# Side chains at the interface of a halocyanin minibinder

The starting design was a 66-residue minibinder with three helices, set against halocyanin from Halobacteria, a blue copper protein. The structures and binding outcomes described here all came from computational prediction, and none was measured.

The target sequence, which may represent a single domain: MRHLSVASREATMRDHGSSDDGRTRRQFLAAAGAAATAGLAGCATLTASGDDFDIGMTAVAFDPPTLTVEAGDEVVWRNTSSRGHTVTAYEGTLPEGAAFFASGGYETEQAARDAYSNSLGGLIASSETYSYTFDVPGEYEYLCVPHEQQGMVGTIVVEE

The starting binder: QPYIDMTFEEFIKEFGVSEQEFYEAKDDFVDEYLKNNGPPKDEEEALIFRKKLFAYLEKKFGERRQ

Modelled complex:
Amino acid sequence: MRHLSVASREATMRDHGSSDDGRTRRQFLAAAGAAATAGLAGCATLTASGDDFDIGMTAVAFDPPTLTVEAGDEVVWRNTSSRGHTVTAYEGTLPEGAAFFASGGYETEQAARDAYSNSLGGLIASSETYSYTFDVPGEYEYLCVPHEQQGMVGTIVVEE
Amino acid sequence: QPYIDMTFEEFIKEFGVSEQEFYEAKDDFVDEYLKNNGPPKDEEEALIFRKKLFAYLEKKFGERRQ
Repeated sequence: MRHLSVASREATMRDHGSSDDGRTRRQFLAAAGAAATAGLAGCATLTASGDDFDIGMTAVAFDPPTLTVEAGDEVVWRNTSSRGHTVTAYEGTLPEGAAFFASGGYETEQAARDAYSNSLGGLIASSETYSYTFDVPGEYEYLCVPHEQQGMVGTIVVEE
Repeated sequence: QPYIDMTFEEFIKEFGVSEQEFYEAKDDFVDEYLKNNGPPKDEEEALIFRKKLFAYLEKKFGERRQ
């Protein structure tokens, strides 16, 4: 499968787009080896590491807790902790016209919560990622099901 | 008997714990579970996961019910 969430970088750019307009398109930095050889150790490392995801999931927090992007941008969460996490929208707070989103692909907030409770559905394991593309401007509030009671919530501000 | 159909709310009430205590304990169990297991992949594994979770919770909070 091209799916390339992880293996995608194997590709010389899977060819869907030739421009470098997503953070995955910056793979020239994250792939490490090659970038390091070009005396890019400092700069490339900073860019590659910081650009492979937008939001880290720490032990009990989204980092940053608020992220501003433009409509059409893809946001990538990475679990930077050893704990399991989810990304689950607060359905009742979504901008008008916006779709619901949740790791695991559930269609409602309740379905996502139930799936986690029953079988860890939607769990993003350590070092794994979840991504979503925001097309509708507005403020999107979301949560991590297992850690909501500890304050693990976040906001995406999507601008035109 | 089995906790298969008991809700978390029913369990919390049974042992008189706060939501905070309950979810911290569940989180501790999940952290440990994932060191040796992946997430459940089907209903059979999900049932095993739930049985282990409730056994852990009962052991942890059972000492509070004297």

The binder's second helix supplied many of the contacts. Its Tyr23 rested on target Gln149, its Asp27 and Asp31 formed salt bridges with target Arg83, and Asp27 also hydrogen-bonded to target His147. Further along, Val30 and Leu34 lay against target Leu120 and Leu123, respectively.

In the binder loop that followed, Pro40 sat on target Ser119 and Leu120. From the third helix, Ala46, Phe49 and Arg50 met target Ser119, Leu120 and Asn118, in that order, while Phe8 in the first helix leaned on target Ser117. Each mutant was built on the best design so far, the incumbent, and compared with it.

1. Phe8Asp improved the modelled interface and became the incumbent. Where the aromatic ring had pressed against target Ser117, the aspartate only grazed it. Elsewhere, binder Lys26 gained a hydrogen bond to that serine, and binder Leu34 lost contact with target Leu123. Removing the ring may have given the lysine better access to a polar partner.

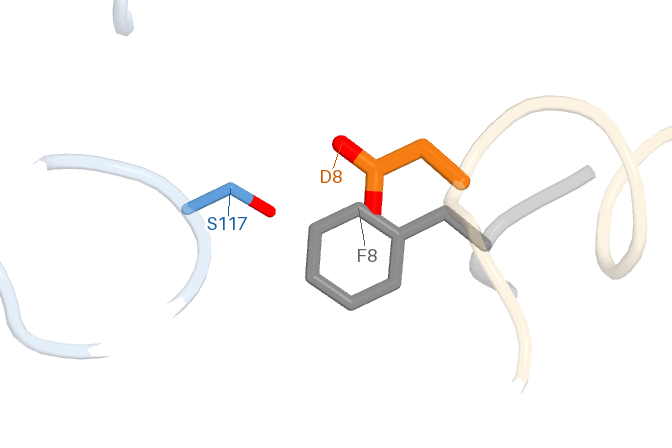
Phe8Asp beside target Ser117, with the old side chain in gray, the new one in orange and the target in blue. Dashes in these pictures mark polar contacts in a single prediction; the discussion ignores those that don't recur across predictions.

2. Pro40Leu was predicted to be severely damaging. Leucine in this binder loop still lay against target Ser119 and Leu120, and binder Leu34 even regained target Leu123, so the contacts did not explain the loss. Proline's ring restricts the backbone, and that restraint may have helped shape the loop.

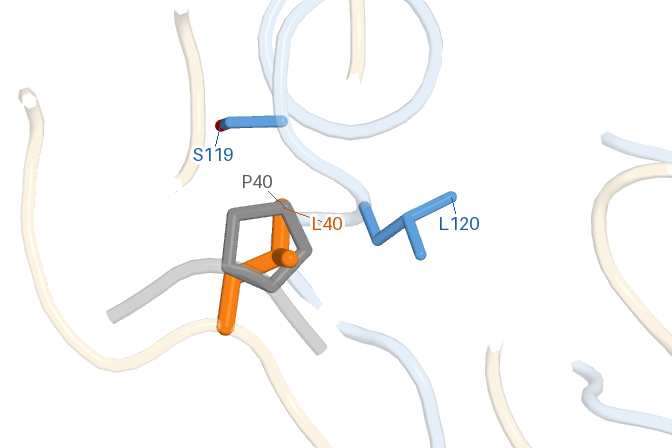
Pro40Leu with target Ser119 and Leu120.

3. Pro40Met came out far behind in the prediction. Methionine is unbranched and more flexible than leucine, and it too kept the contacts with target Ser119 and Leu120. Simply placing a hydrophobic side chain against those residues was apparently no substitute for proline.

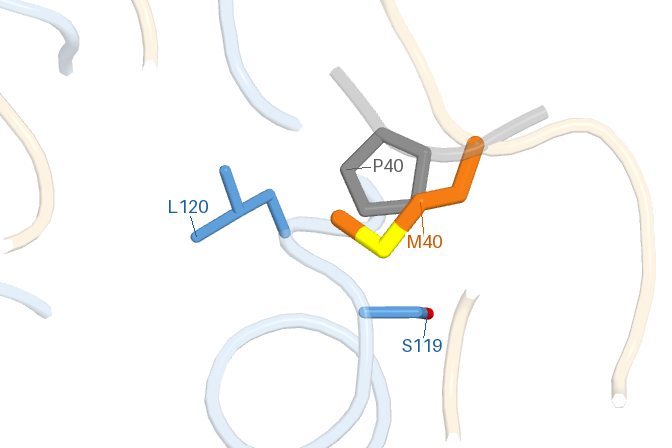
Pro40Met next to target Ser119 and Leu120.

4. With Val30Ala, the modelled interface deteriorated sharply. Valine had reached from the second helix to target Leu120, and after the substitution the binder could not be placed reliably on the target. Alanine lacks two of valine's carbons, which suggests that close hydrophobic packing against this leucine helped anchor the complex.

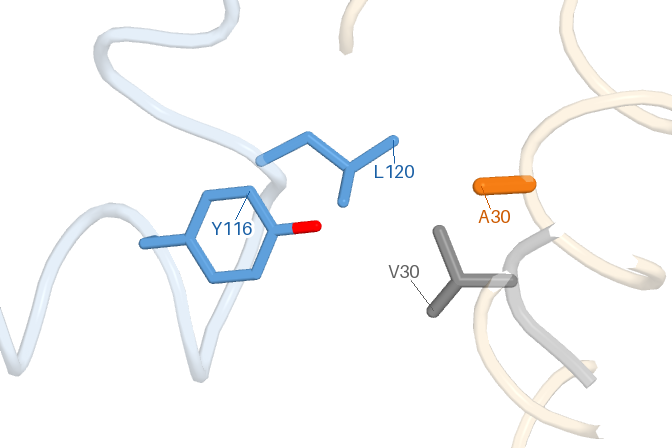
Val30Ala with target Tyr116 and Leu120.

5. The predicted effect of Ala46Leu was negative. This third-helix position still touched target Ser119, but the binder shifted, separating its Tyr23 from target Gln149 and its Arg50 from target Asn118. New contacts from binder Lys26 to the target Ser117 backbone and from Leu34 to target Leu123 did not compensate. Leucine was probably too bulky for the space.

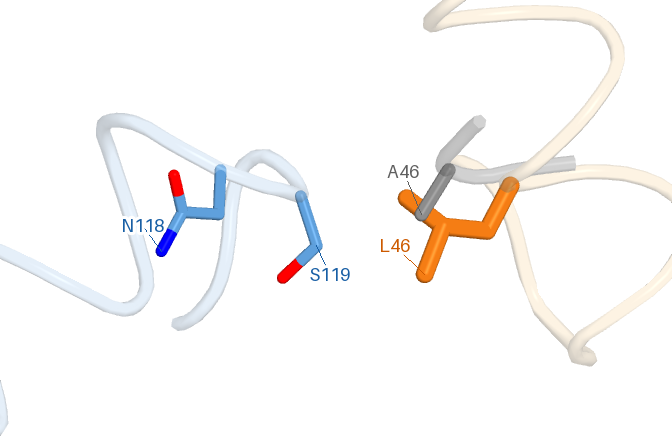
Ala46Leu near target Asn118 and Ser119.

6. Glu19Leu/Lys26Arg brought a predicted gain, and both second-helix substitutions were carried forward. Leu19, like the glutamate, only brushed target Gln149. Arg26 kept the hydrogen bond to target Ser117 and added packing against target Tyr116, a plausible partner for its flat guanidinium group. Binder Phe49 picked up target Ser119, while binder Asp27 traded its bonds to target Arg83 and His147 for contact with Pro146. Because the substitutions came together, neither could take the credit alone.

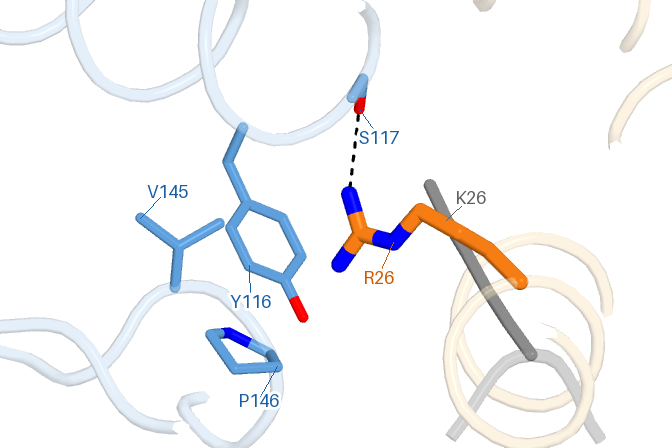
Lys26Arg among target Tyr116, Ser117, Val145 and Pro146.

7. Pro40Asn produced a large predicted loss. Asparagine hydrogen-bonded to the backbone of target Ser119 but gave up the proline's packing against Ser119 and Leu120. Binder Asp27 recovered its bonds to target Arg83 and His147, to no avail. Polar and hydrophobic replacements had now both fared badly, pointing to a need for proline's compact shape or rigidity.

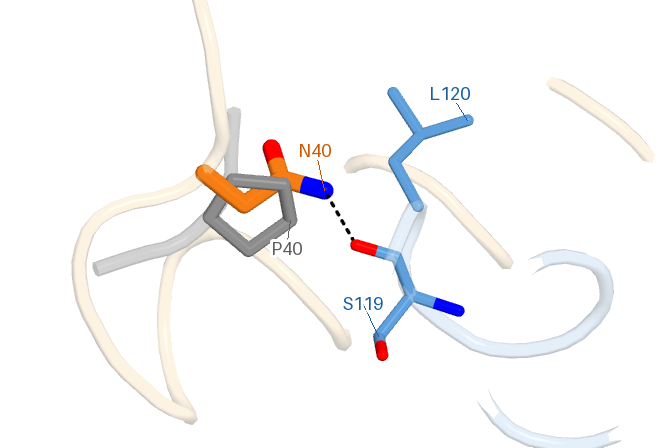
Pro40Asn alongside target Ser119 and Leu120.

8. Phe49Ile had a strongly negative predicted effect. In the incumbent, this third-helix ring spanned target Asn118, Ser119 and Leu120, whereas isoleucine scarcely reached Leu120. The binder moved, bringing its Pro39 onto target Leu123 and Ala125 and taking its Pro40 off target Ser119. A shorter, branched side chain seemingly could not cover the same surface, despite being hydrophobic.

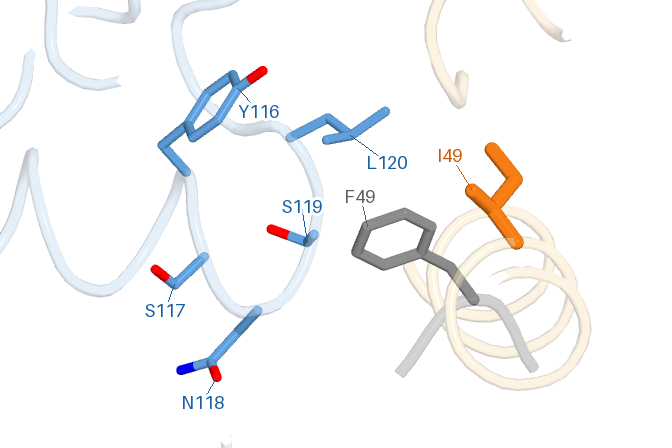
Phe49Ile with the target stretch from Tyr116 to Leu120.

9. Leu19Phe/Leu34Phe fell far behind the incumbent in the prediction. Phe19 remained at the fringe of target Gln149, while Phe34, further along the second helix, met target Leu123 and Ala125 in place of Leu120. The binder shifted, and its Asp8 and Arg26 lost their hydrogen bonds to target Ser117, although Arg26 found the backbone of target Pro146. Added bulk may have displaced the helix, but neither substitution was tested alone.

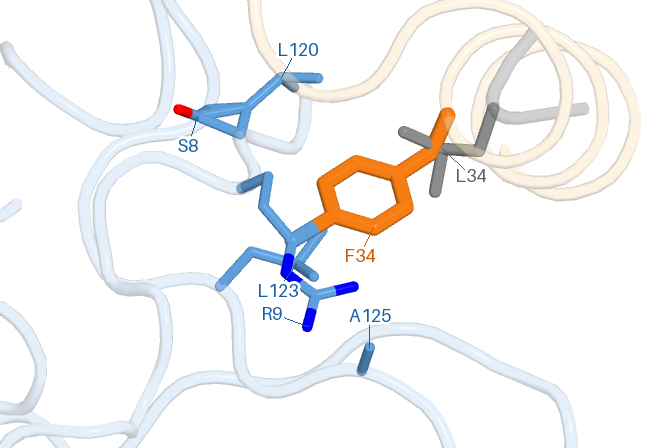
Leu34Phe near target Leu120, Leu123 and Ala125, with the old binder laid onto the new pose.

10. Asp31Gln was predicted to be tolerated, with no clear change, so the incumbent stayed. The salt bridge from this second-helix position to target Arg83 gave way to a hydrogen bond and packing with the same arginine. A neutral polar partner therefore seemed to serve about as well as a charged one.

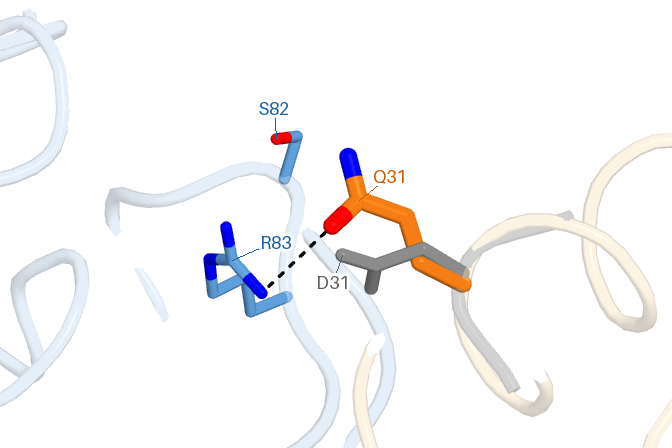
Asp31Gln beside target Ser82 and Arg83, with the old binder superimposed on the new pose.

11. The modelled interface deteriorated with Leu19Asp. Both side chains made only glancing contact with target Gln149, so local contacts offered little explanation. Elsewhere, binder Arg26 left target Tyr116, and binder Asp27 regained its salt bridge to target Arg83. Aspartate's weaker tendency to form a helix may have contributed.

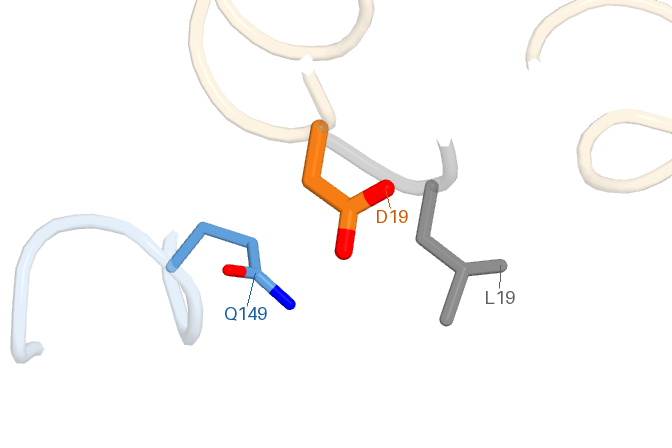
Leu19Asp near target Gln149.

12. Gln1Arg was predicted to be damaging. The glutamine at the binder's N-terminus had just skimmed target Asn118, and arginine found no consistent partner. Binder Arg26 and Asp27 rearranged their contacts, but much as they had in other mutants, leaving the cause unclear.

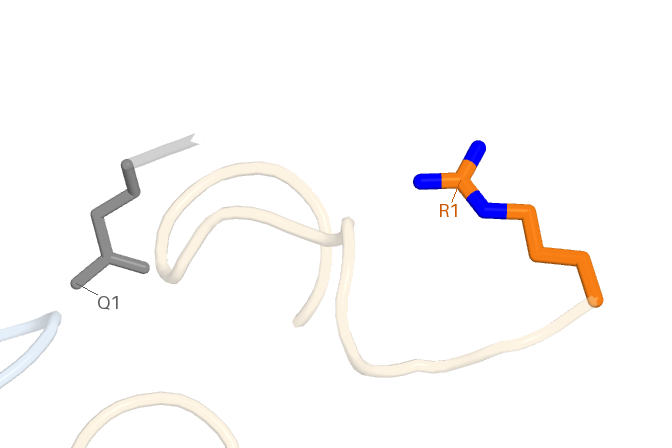
Gln1Arg with the old binder laid onto the new pose and no target residue close enough to draw.

13. Asp8Thr led to a predicted loss. In this incumbent, binder Asp8 hydrogen-bonded to target Ser117, which threonine hardly touched. The binder also changed position, and its Arg50 lost a hydrogen bond to the same serine's backbone. Threonine's branched shape may have suited this first-helix site less well than aspartate's.

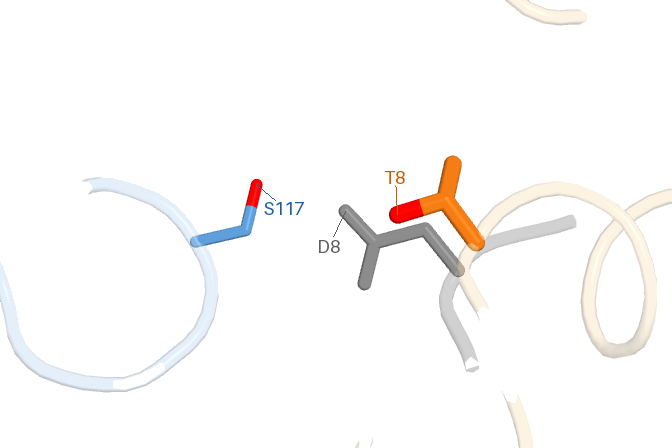
Asp8Thr beside target Ser117, with the old binder overlaid on the new pose.

14. Asp27Ala came out ahead in the prediction and became the incumbent. The second-helix aspartate had rested against target Pro146, whereas alanine only lightly touched target Arg83, Pro146 and His147. Binder Arg26 and Arg50 gained hydrogen bonds to the backbones of target Ser117 and Asn118, respectively, although Arg26 left target Tyr116 and Phe49 left target Ser119. The aspartate had already lost its polar partners, so removing it may have avoided the cost of partly burying an unpaired charge.

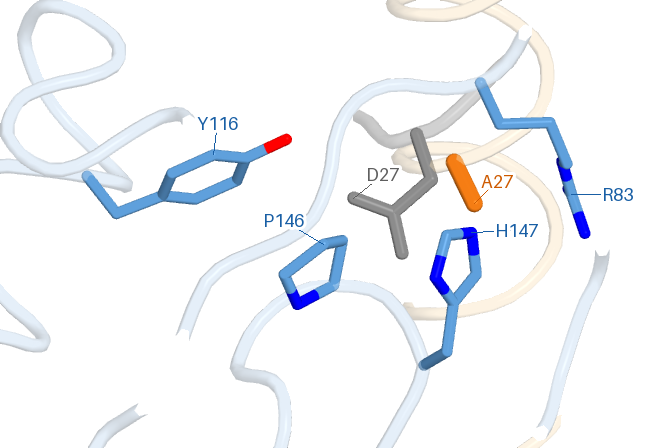
Ala27 replacing Asp27 among target Arg83, Tyr116, Pro146 and His147.

15. For Asp8Glu/Arg26Lys, the predicted effect was negative. The longer Glu8 hydrogen-bonded to target Ser117, which Asp8 by now only grazed. Lys26 also bonded to that serine, but lacked the arginine's packing and its bond to the backbone. How the serine was held may have mattered, though the effects of the two substitutions could not be separated.

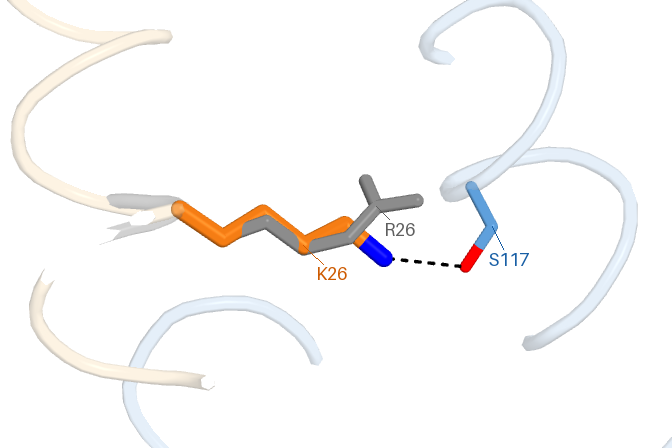
Arg26Lys next to target Ser117.

16. Arg50Pro caused a steep predicted loss. Arginine had lain against target Asn118 and hydrogen-bonded to its backbone, and the mutant had no dependable binding arrangement. Proline cannot donate that bond and also interrupts a helix's own hydrogen bonding, so it may have both removed a contact and distorted the third helix.

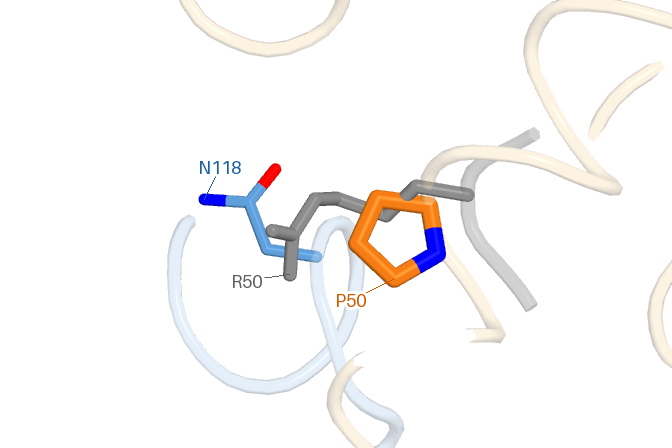
Arg50Pro beside target Asn118.

17. Pro39Asp was predicted to be highly damaging. This loop proline had made only marginal contact with target Leu120 and Leu123, yet the binder's placement became uncertain without it. The loop may have needed its stiffness, or a charge may have been unfavorable so near two leucines.

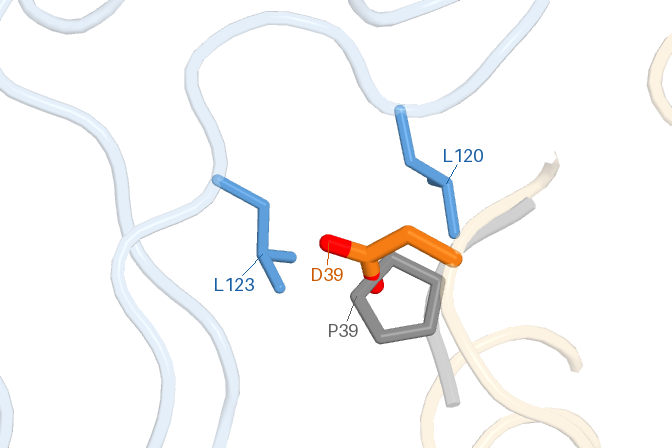
Pro39Asp with target Leu120 and Leu123.

The best design overall was mutant 14, which carried Phe8Asp/Glu19Leu/Lys26Arg/Asp27Ala. It came out far ahead of the starting design in the prediction, and its interface was modelled with confidence.

The final binder: QPYIDMTDEEFIKEFGVSLQEFYEARADFVDEYLKNNGPPKDEEEALIFRKKLFAYLEKKFGERRQ

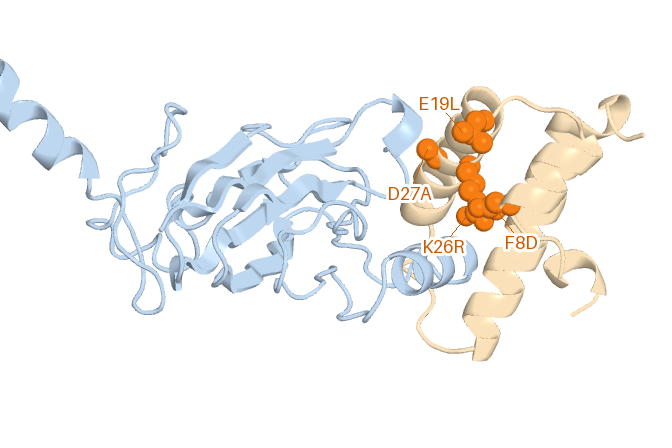
The whole final complex, with the target in pale blue, the binder in pale orange and the side chains that differ from the start as orange spheres.

Against this target, the predictions favored a close hydrophobic fit around the loop bearing Ser119 and Leu120. The binder supplied it with valine at position 30, proline at 40, a small alanine at 46 and an aromatic ring at 49, with Pro39 probably supporting its own loop.

Around that core, they favored binder arginines at 26 and 50, hydrogen-bonded to the backbones of target Ser117 and Asn118. Aspartate was the preferred residue at binder position 8, and alanine did better than aspartate at 27. Position 31 could meet target Arg83 with either aspartate or glutamine, while binder Leu19 and Tyr23 rested against target Gln149.

The changes to avoid, by these predictions, were replacing Pro39 or Pro40, shrinking Val30 or Phe49, enlarging Ala46, and introducing phenylalanines at 19 and 34 together. Proline at 50, aspartate at 19 and arginine at the binder's N-terminus were also disfavored.